# Side-chain replacements in a nanobody against a nucleoside phosphorylase domain protein

The starting design is a 121-residue nanobody (VHH) modelled against a nucleoside phosphorylase domain-containing protein from Acetobacteraceae. All structures and binding outcomes here are computed, and none comes from an experiment.

Target sequence: MTGHLGLSGLGVVVGLKAEAKLARRLFPAALVGISGATRAGADRAVSGLVAQGATRLLSFGLAAGLDPALHPGDLLVPDAILVDGRHLATDPSLRSLLGPGATGPLLHSDVLVASSAAKADLLARTGCRSLDMESGPVALAAEAAGLPFAVLRAVCDPAERTLPPAACIALQPDGTLQIVNLSRSILRQPSQIAALLALGRDASRAKTALLKSRTGSLDY

Starting nanobody: QVQLVESGGGLVQAGDSLRLSCAASGLTSFIVQMGWFRQAPGREREFVASIITSDGDTYGTDSVKGRFAISRDNAKNTMYLQMNSLKPEDTAVYYCAANLFFTVFDDYVYWGQGTQVTVSS

Computed backbone of the complex, before any changes:
């Protein structure tokens, strides 16, 4: 295994098991912790990573865009996280090692923000260009541990999208796919299928952009 | 439900080409991402290449870049892996994989049974 000397001691926090597999492909030398997208889970994941010798922390995964200039597949390397009314700065040295990506603050939300109108309102109120449900607690835990912290994410849900009801069901943090409830929602309102396909394709775009970001190659 | 069936494997010599096919059936209009994986004896299954169904955007791992090309025929619901300049280290069982829009936030969920590719020196 080829070591990435500039990313020595990296602990990567992800919300889900699938994100951990992706993180291990991109950061093969890093330690990986899974938060389950909860505040208590983030505390446990960071504590575990610190106990294993992590000296720098990364929140990794997907995000929503609040800024209409952000498109699916755009990489995000925020300069700050807004959580609990506080702006927590990310580490500039760690950001520079992550490569190019959109800067500007990322908003932590404890709840799913589904409507384009709510996203526009959050942009106007907070100035945050992007949003996720996971980086805030990791940033707080990193601050408490006195460790450098950064975020690498890709946009999967652009600012102009209003999530259909089935996406809100599928995106609930419960650890299992709710196929029955998802199927019922689609049968009740089949018009949402096009939006669900577009969201799924945008999620695939975002995951591909993350994979491309660490190989140094974007051409095919 | 989606079923994936690979074909096109076989025994070839180093430097030869092969084209693998993966035919998808079932809820194929819901497929948002497809990929190829391979597993050599005694090794873990590794990612080879992927394609996004809507715009054909592709990604391939460094070890096959420039030699393998992934493509998809949406009308036939078939994905292809064109493998050129084959090397003995490409010997593996090749698997087709897919996600639907509601499984895309997980790892690949739907898998074929695999097709053997053997490259003799």
């Amino acid at each position: 295994m080829t070591g990435h000397l500039g990313l020595s001691g990296l602990g990567v926090v992800v919300g889900l098991k699938a994100e951990a597999k992706l993180a291990r492909r991109l950061f093969p030398a890093a330690l990986v912790g899974i938060s389950g997208a909860t505040r208590a889970g983030a505390d446990r994941a960071v504590s575990g990573l610190v106990a294993q010798g992590a000296t720098r922390l990364l929140s990794f995964g997907l995000a929503a865009g609040l800024d209409p200039a952000l498109h699916p597949g755009d990489l995000l390397v925020p300069d700050a996280i807004l959580v609990d009314g506080r702006h927590l700065a990310t580490d500039p040295s760690l950001r520079s090692l992550l490569g190019p990506g959109a800067t500007g603050p990322l908003l932590h939300s404890d709840v799913l923000v589904a409507s384009s109108a709510a996203k526009a309102d959050l942009l106007a109120r907070t100035g945050c260009r992007s949003l996720d449900m996971e980086s805030g607690p990791v940033a707080l835990a990193a601050e408490a541990a006195g460790l450098p912290f950064a975020v690498l994410r890709a946009v999967c849900d652009p600012a102009e999208r209003t999530l259909p009801p089935a996406a809100c069901i599928a995106l609930q943090p419960d650890g299992t796919l709710q196929i029955v409830n998802l199927s019922r929602s689609i049968l009740r309102q089949p018009s949402q299928i096009a939006a669900l396909l577009a969201l799924g394709r945008d999620a695939s775009r975002a995951k591909t952009a993350l994979l491309k970001s660490r190989t140094g190659s974007l051409d095919y | 439900q989606v079923q994936l069936v690979e074909s096109g494997g076989g025994l070839v010599q180093a430097g030869d080409s092969l084209r693998l096919s993966c035919a998808a059936s079932g809820l194929t209009s819901f497929i948002v991402q497809m990929g190829w994986f391979r597993q050599a004896p005694g090794r873990e299954r590794e990612f080879v290449a992927s394609i996004i169904t809507s715009d054909g955007d592709t990604y391939g791992t460094d070890s096959v870049k420039g030699r393998f090309a992934i493509s998809r025929d949406n009308a036939k619901n078939t994905m292809y892996l064109q493998m050129n300049s084959l090397k003995p280290e490409d010997t593996a069982v090749y698997y087709c994989a897919a996600n639907l829009f509601f499984t895309v936030f997980d790892d690949y969920v739907y898998w074929g049974q695999g097709t053997q590719v053997t490259v003799s020196s």

Numbering is sequential along each chain, without an antibody numbering scheme.

The nanobody lies along a helical stretch of the target, from about I193 to K212. Its F30 (CDR1) and F101 (CDR3) cover the hydrophobic end, while CDR2 faces the target's basic R201, R205 and K212. CDR3 also reaches neighbouring loops, placing F105 against the target's L62 and L171. Each mutant is made from, and compared with, the baseline: the best design so far.

## The hydrophobic end and CDR3

With F30->W/D57->S/Y59->H/F101->L, predicted binding is much weaker. In the baseline, F30 and F101 share the target's L197, D57 pairs with its K212, and Y59 rests on L211, K212 and T215. The mutant cannot be placed reliably, so its contacts are unknown. Both ends of the interface change at once, and no single replacement can be blamed.

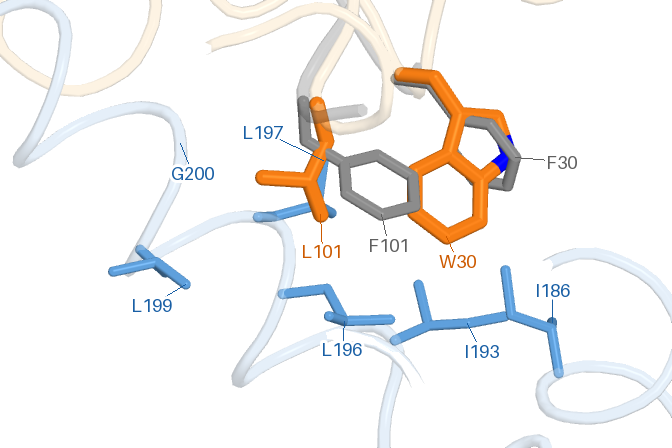
F101->L and F30->W on the earlier pose near target I186, I193, L196 and L197, with old side chains gray, new ones orange and target residues blue. The close-ups each come from a single predicted structure, whose polar contacts are dashed; some don't hold up in repeat predictions, and the text doesn't count them.

F105->W leaves predicted binding essentially unchanged. The indole meets the same target residues as the phenyl ring, L62, L171 and A203, so the extra bulk seems to fit without adding anything. F105 stays.

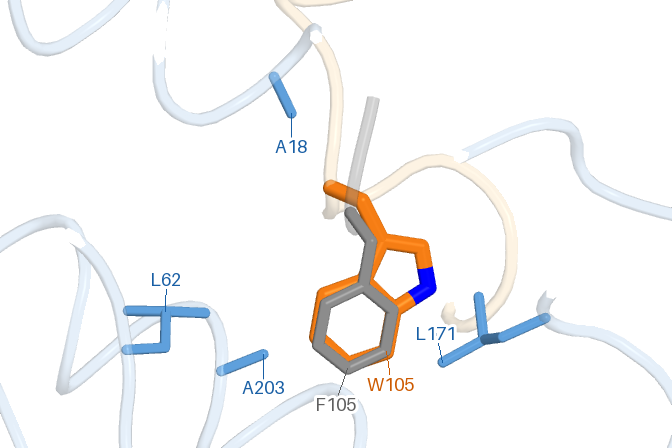
F105->W with target A18, L62, L171 and A203.

## CDR2 and the aromatic residues of CDR3

D55->Y, in CDR2, greatly improves predicted binding. The aspartate's salt bridge to target R205 gives way to a tyrosine that lies against R201, D202 and R205 and hydrogen-bonds to D202. Nearby, the binder's T53 gains hydrogen bonds to R201, although Q33 loses its bond to S204. The broader contact plausibly outweighs the lost charge pair in this setting. Y55 enters the baseline.

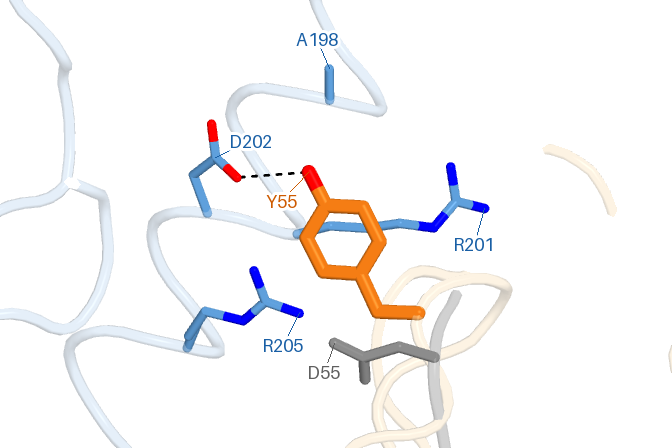
D55->Y with target R201, D202 and R205.

On this baseline, F105->W makes no real difference to predicted binding. F105 now sits against target A18, L22, L62 and K207, and tryptophan keeps all but A18. The larger ring finds no new partner and is not retained.

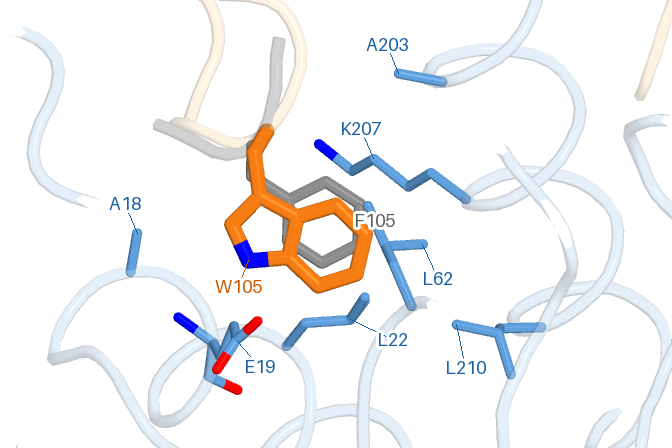
F105->W with target A18, L22, L62 and K207.

For V32->I/I52->G/Y55->D/D57->A, predicted binding is sharply reduced, and no dependable pose emerges. The baseline has V32 against target G200 and R201, I52 against R201, S204 and R205, Y55 bonded to D202, and D57 paired with R205. Removing the I52 side chain could leave a gap, and isoleucine could crowd G200, but these effects cannot be separated from the other changes.

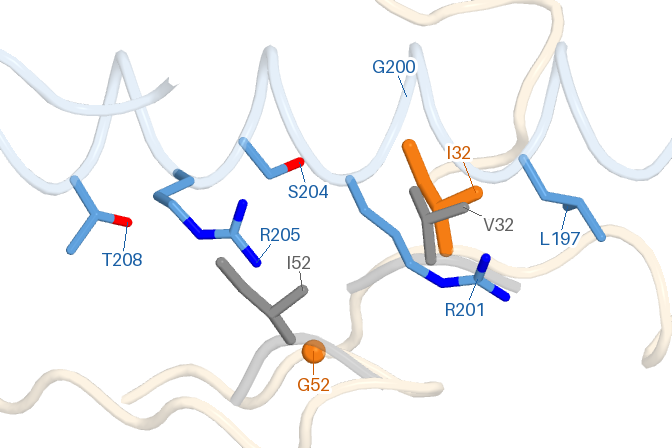
V32->I and I52->G with target G200, R201, S204 and R205.

Predicted binding holds steady with F102->Y. Either ring at this CDR3 position covers the target's L177, I179 and L182, and the added hydroxyl picks up no hydrogen bond. The baseline keeps F102.

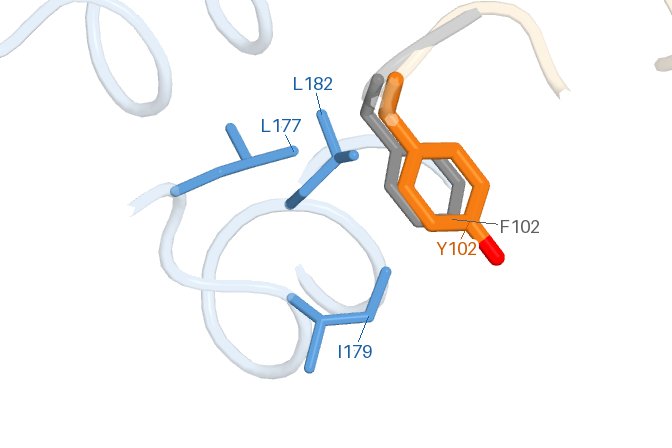
F102->Y with target L177, I179 and L182.

## The middle of the helix and the adjoining loops

Q33->E/S50->T/F105->W/D106->E gives stronger predicted binding. In CDR1, Q33 only grazes the target, whereas E33 hydrogen-bonds to S204 and forms a salt bridge with K207. W105 leaves the A18, L22 and K207 contacts of F105 and settles among target L62, C156, L171, L199 and A203. T50 and E106 touch the target only lightly, while the binder's F47 gains contact with L211 and F101 with I186.

The new charge pair and the hydrophobic seat for the indole are plausible contributors, but neither is isolated, and W105 alone has brought no gain. All four replacements are carried forward.

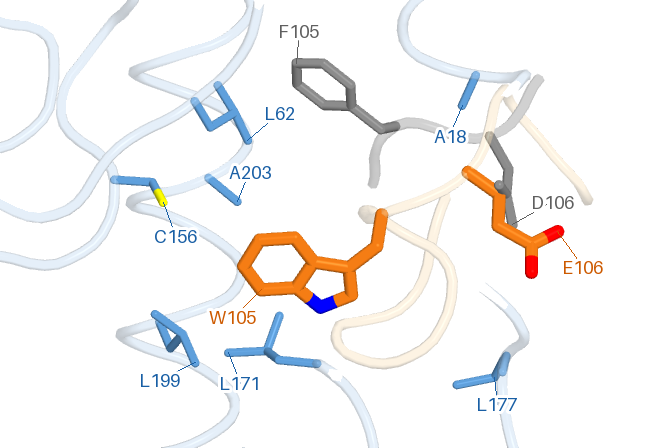
F105->W and D106->E with target A18, L62, C156, L171, L177, L199 and A203.

F102->Y, made on the new baseline, leaves predicted binding about where it was. Phenylalanine rests on target L182, while tyrosine only brushes L177 and L182. The looser contact has no evident cost, and F102 remains.

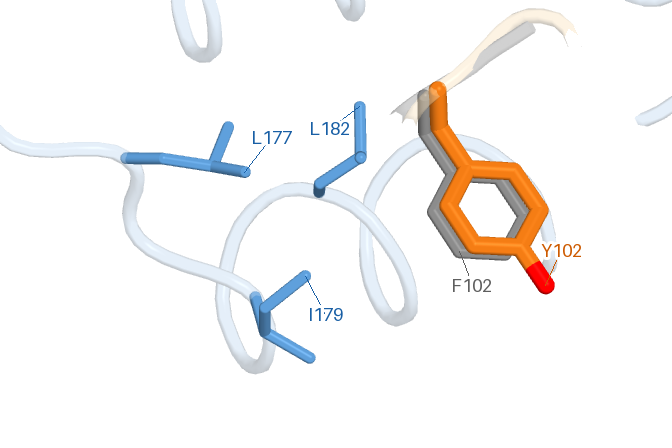
F102->Y with target L177, I179 and L182.

## CDR2 and the basic face of the helix

With D57->Y, predicted binding is unchanged. The salt bridge to target R205 is exchanged for ring contacts with R205 and T208. Elsewhere, the binder's E106 gains contact with A18 and a backbone hydrogen bond to K207, while Y55 loses R205 and D107 loses its salt bridge to K21. Gains and losses may cancel, and D57 is kept.

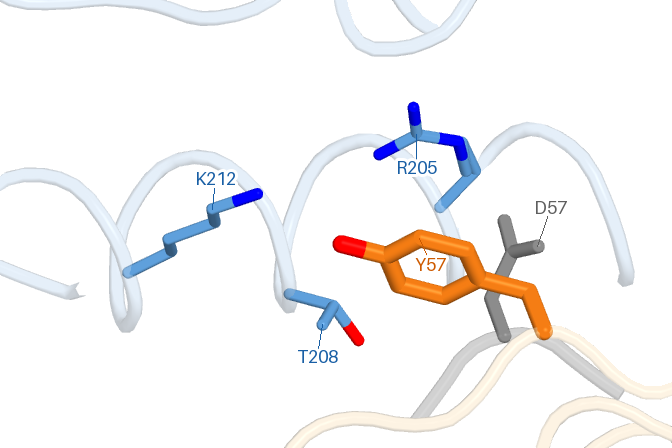
D57->Y with target R205, T208 and K212.

E33->N/D57->Y/F101->K/D107->M makes predicted binding far weaker, leaving the pose uncertain. It removes the acids that pair with target K207, R205 and K21, and puts a charge where F101 covers I186, L196 and L197. Since D57->Y alone is tolerated, the other replacements, or the combination, are the likelier cause.

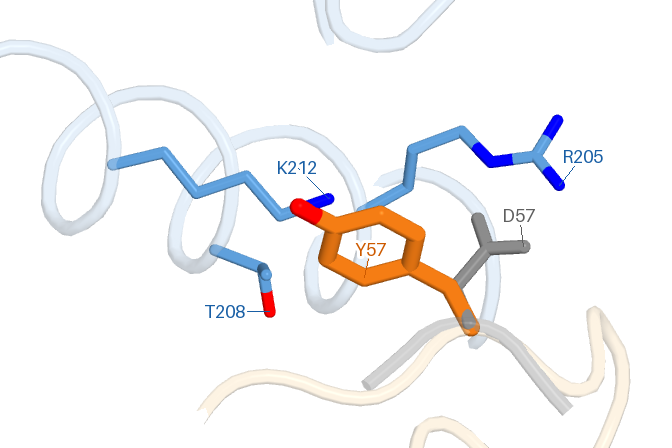
D57->Y on the earlier pose, with target R205, T208 and K212.

D57->E has no appreciable effect on predicted binding. The longer acid makes the same salt bridge to target R205, suggesting some latitude in reach. The baseline is unaltered.

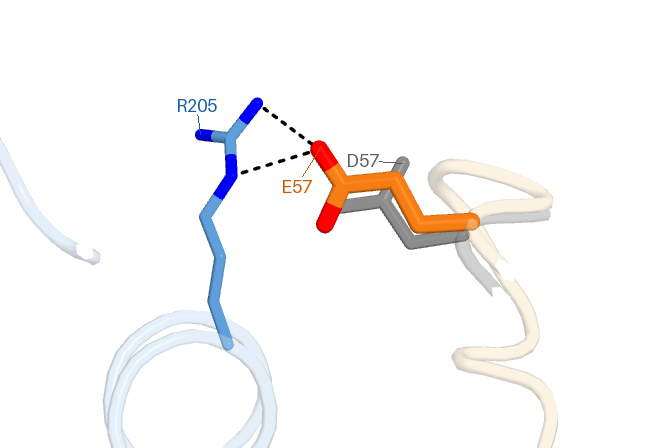
D57->E with target R205.

Predicted binding is greatly reduced by V32->Q/Y59->D/F101->M/F102->I. The nanobody shifts, with Q32 barely reaching the target's G200 and R201. M101 retains only a faint touch on L197, and I102 has no steady contact where F102 met L182. D59 gains a salt bridge to K212 but loses the tyrosine's contact with L211, and the binder's E33, I52 and S54 also lose packing. One new charge pair apparently cannot offset such widespread loosening.

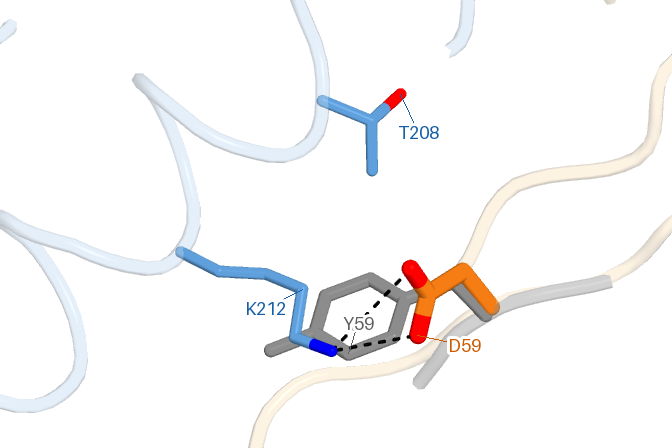
Y59->D with target T208 and K212, the old binder laid onto the new pose.

Y55->D improves predicted binding. In this baseline the tyrosine only rests against target R205, without its earlier hydrogen bond to D202. Aspartate forms a salt bridge with R205, taking over from D57, and S54 adds a hydrogen bond to the same arginine. The binder's I52 trades R201 for T208, and framework F37 reaches R25.

This reverses the earlier preference at position 55. The intervening replacements may have changed how CDR2 sits, so that a charge pair now offers more than the ring. D55 returns to the baseline.

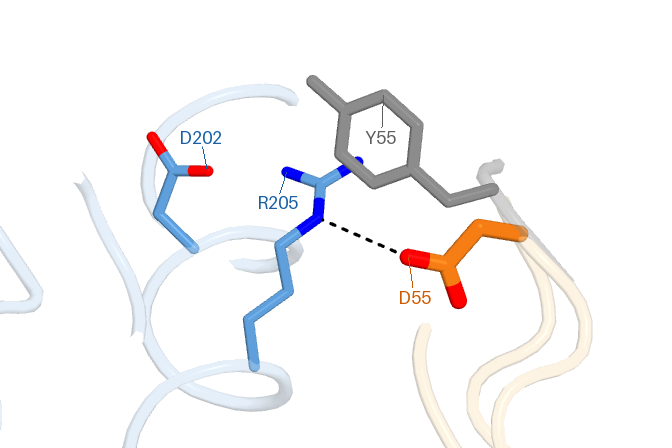
Y55->D with target D202 and R205.

Predicted binding is weaker after Y59->Q. The tyrosine lies on target L211 and K212, whereas glutamine merely skims R205 in a shifted pose. The binder's V32, T50 and I52 find new contacts, but F30 loses I193, F47 loses R25 and I52 loses T208. The ring probably helps hold the whole nanobody in register, and Y59 stays.

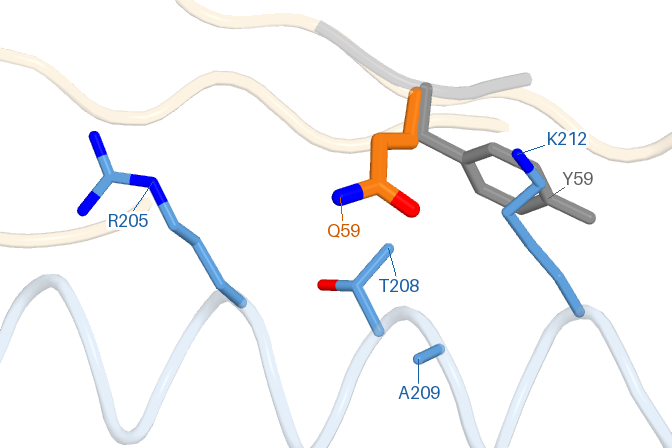
Y59->Q with target R205, T208 and K212, the old binder laid onto the new pose.

F30->V/D57->E/Y59->F/F101->L reduces predicted binding substantially, and the mutant has no trustworthy placement. In the baseline, F30 covers target I193, F101 covers L196 and L197, and D57 and Y59 meet K212. The changes at 57 and 59 are conservative, so shrinking both phenylalanines is a reasonable suspect, though not tested separately.

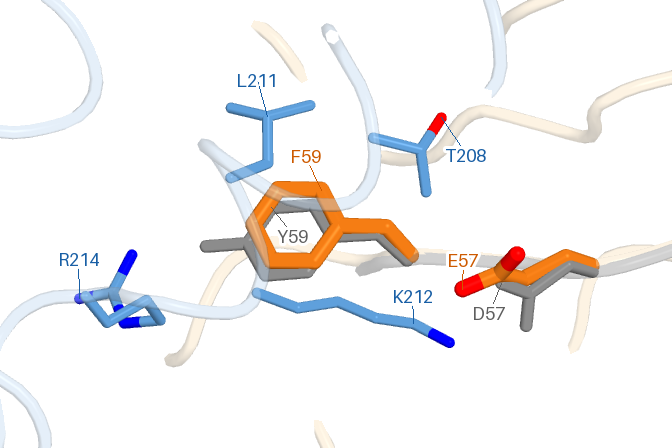
Y59->F and D57->E on the earlier pose, with target T208, L211, K212 and R214.

## The resulting interface

The best design is the baseline produced by Y55->D. It differs from the start by Q33->E/S50->T/F105->W/D106->E, and has much stronger predicted binding and a confidently modelled interface.

Final nanobody: QVQLVESGGGLVQAGDSLRLSCAASGLTSFIVEMGWFRQAPGREREFVATIITSDGDTYGTDSVKGRFAISRDNAKNTMYLQMNSLKPEDTAVYYCAANLFFTVWEDYVYWGQGTQVTVSS

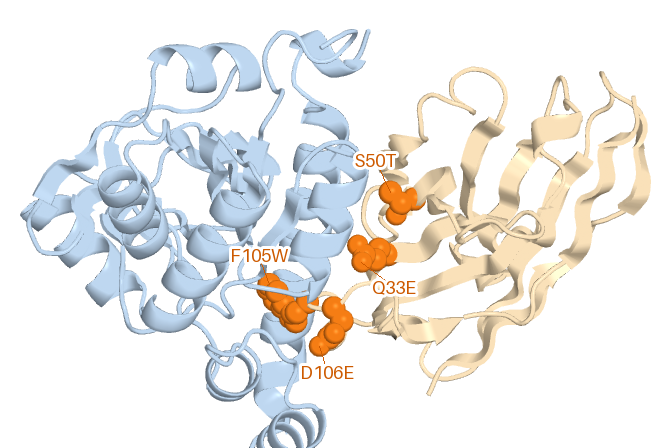
The final complex, with the target pale blue, the binder pale orange and side chains that differ from the start as orange spheres.

The predictions favor a binder that covers both ends of the helical stretch with aromatic rings. Y59 on target L211 and K212 has the most direct support. F30 on I193 and F101 on L196 and L197 also look worth keeping: every mutant altering either fares much worse, though always with other changes. Between the ends, V32, I52 and V104 supply compact hydrophobic packing.

The target's basic residues are matched by binder acids: E33 for K207, D55 for R205, D57 for K212, and D107 for K21 and R25. Position 55 favors tyrosine or aspartate depending on the rest of the design, and 57 accepts glutamate or tyrosine when paired with R205. Toward the target's loops, 102 tolerates phenylalanine or tyrosine, and 105 phenylalanine or tryptophan.

The predictions disfavor a flexible polar side chain at 59, and combinations that shrink the hydrophobic contacts or strip out several acids at once.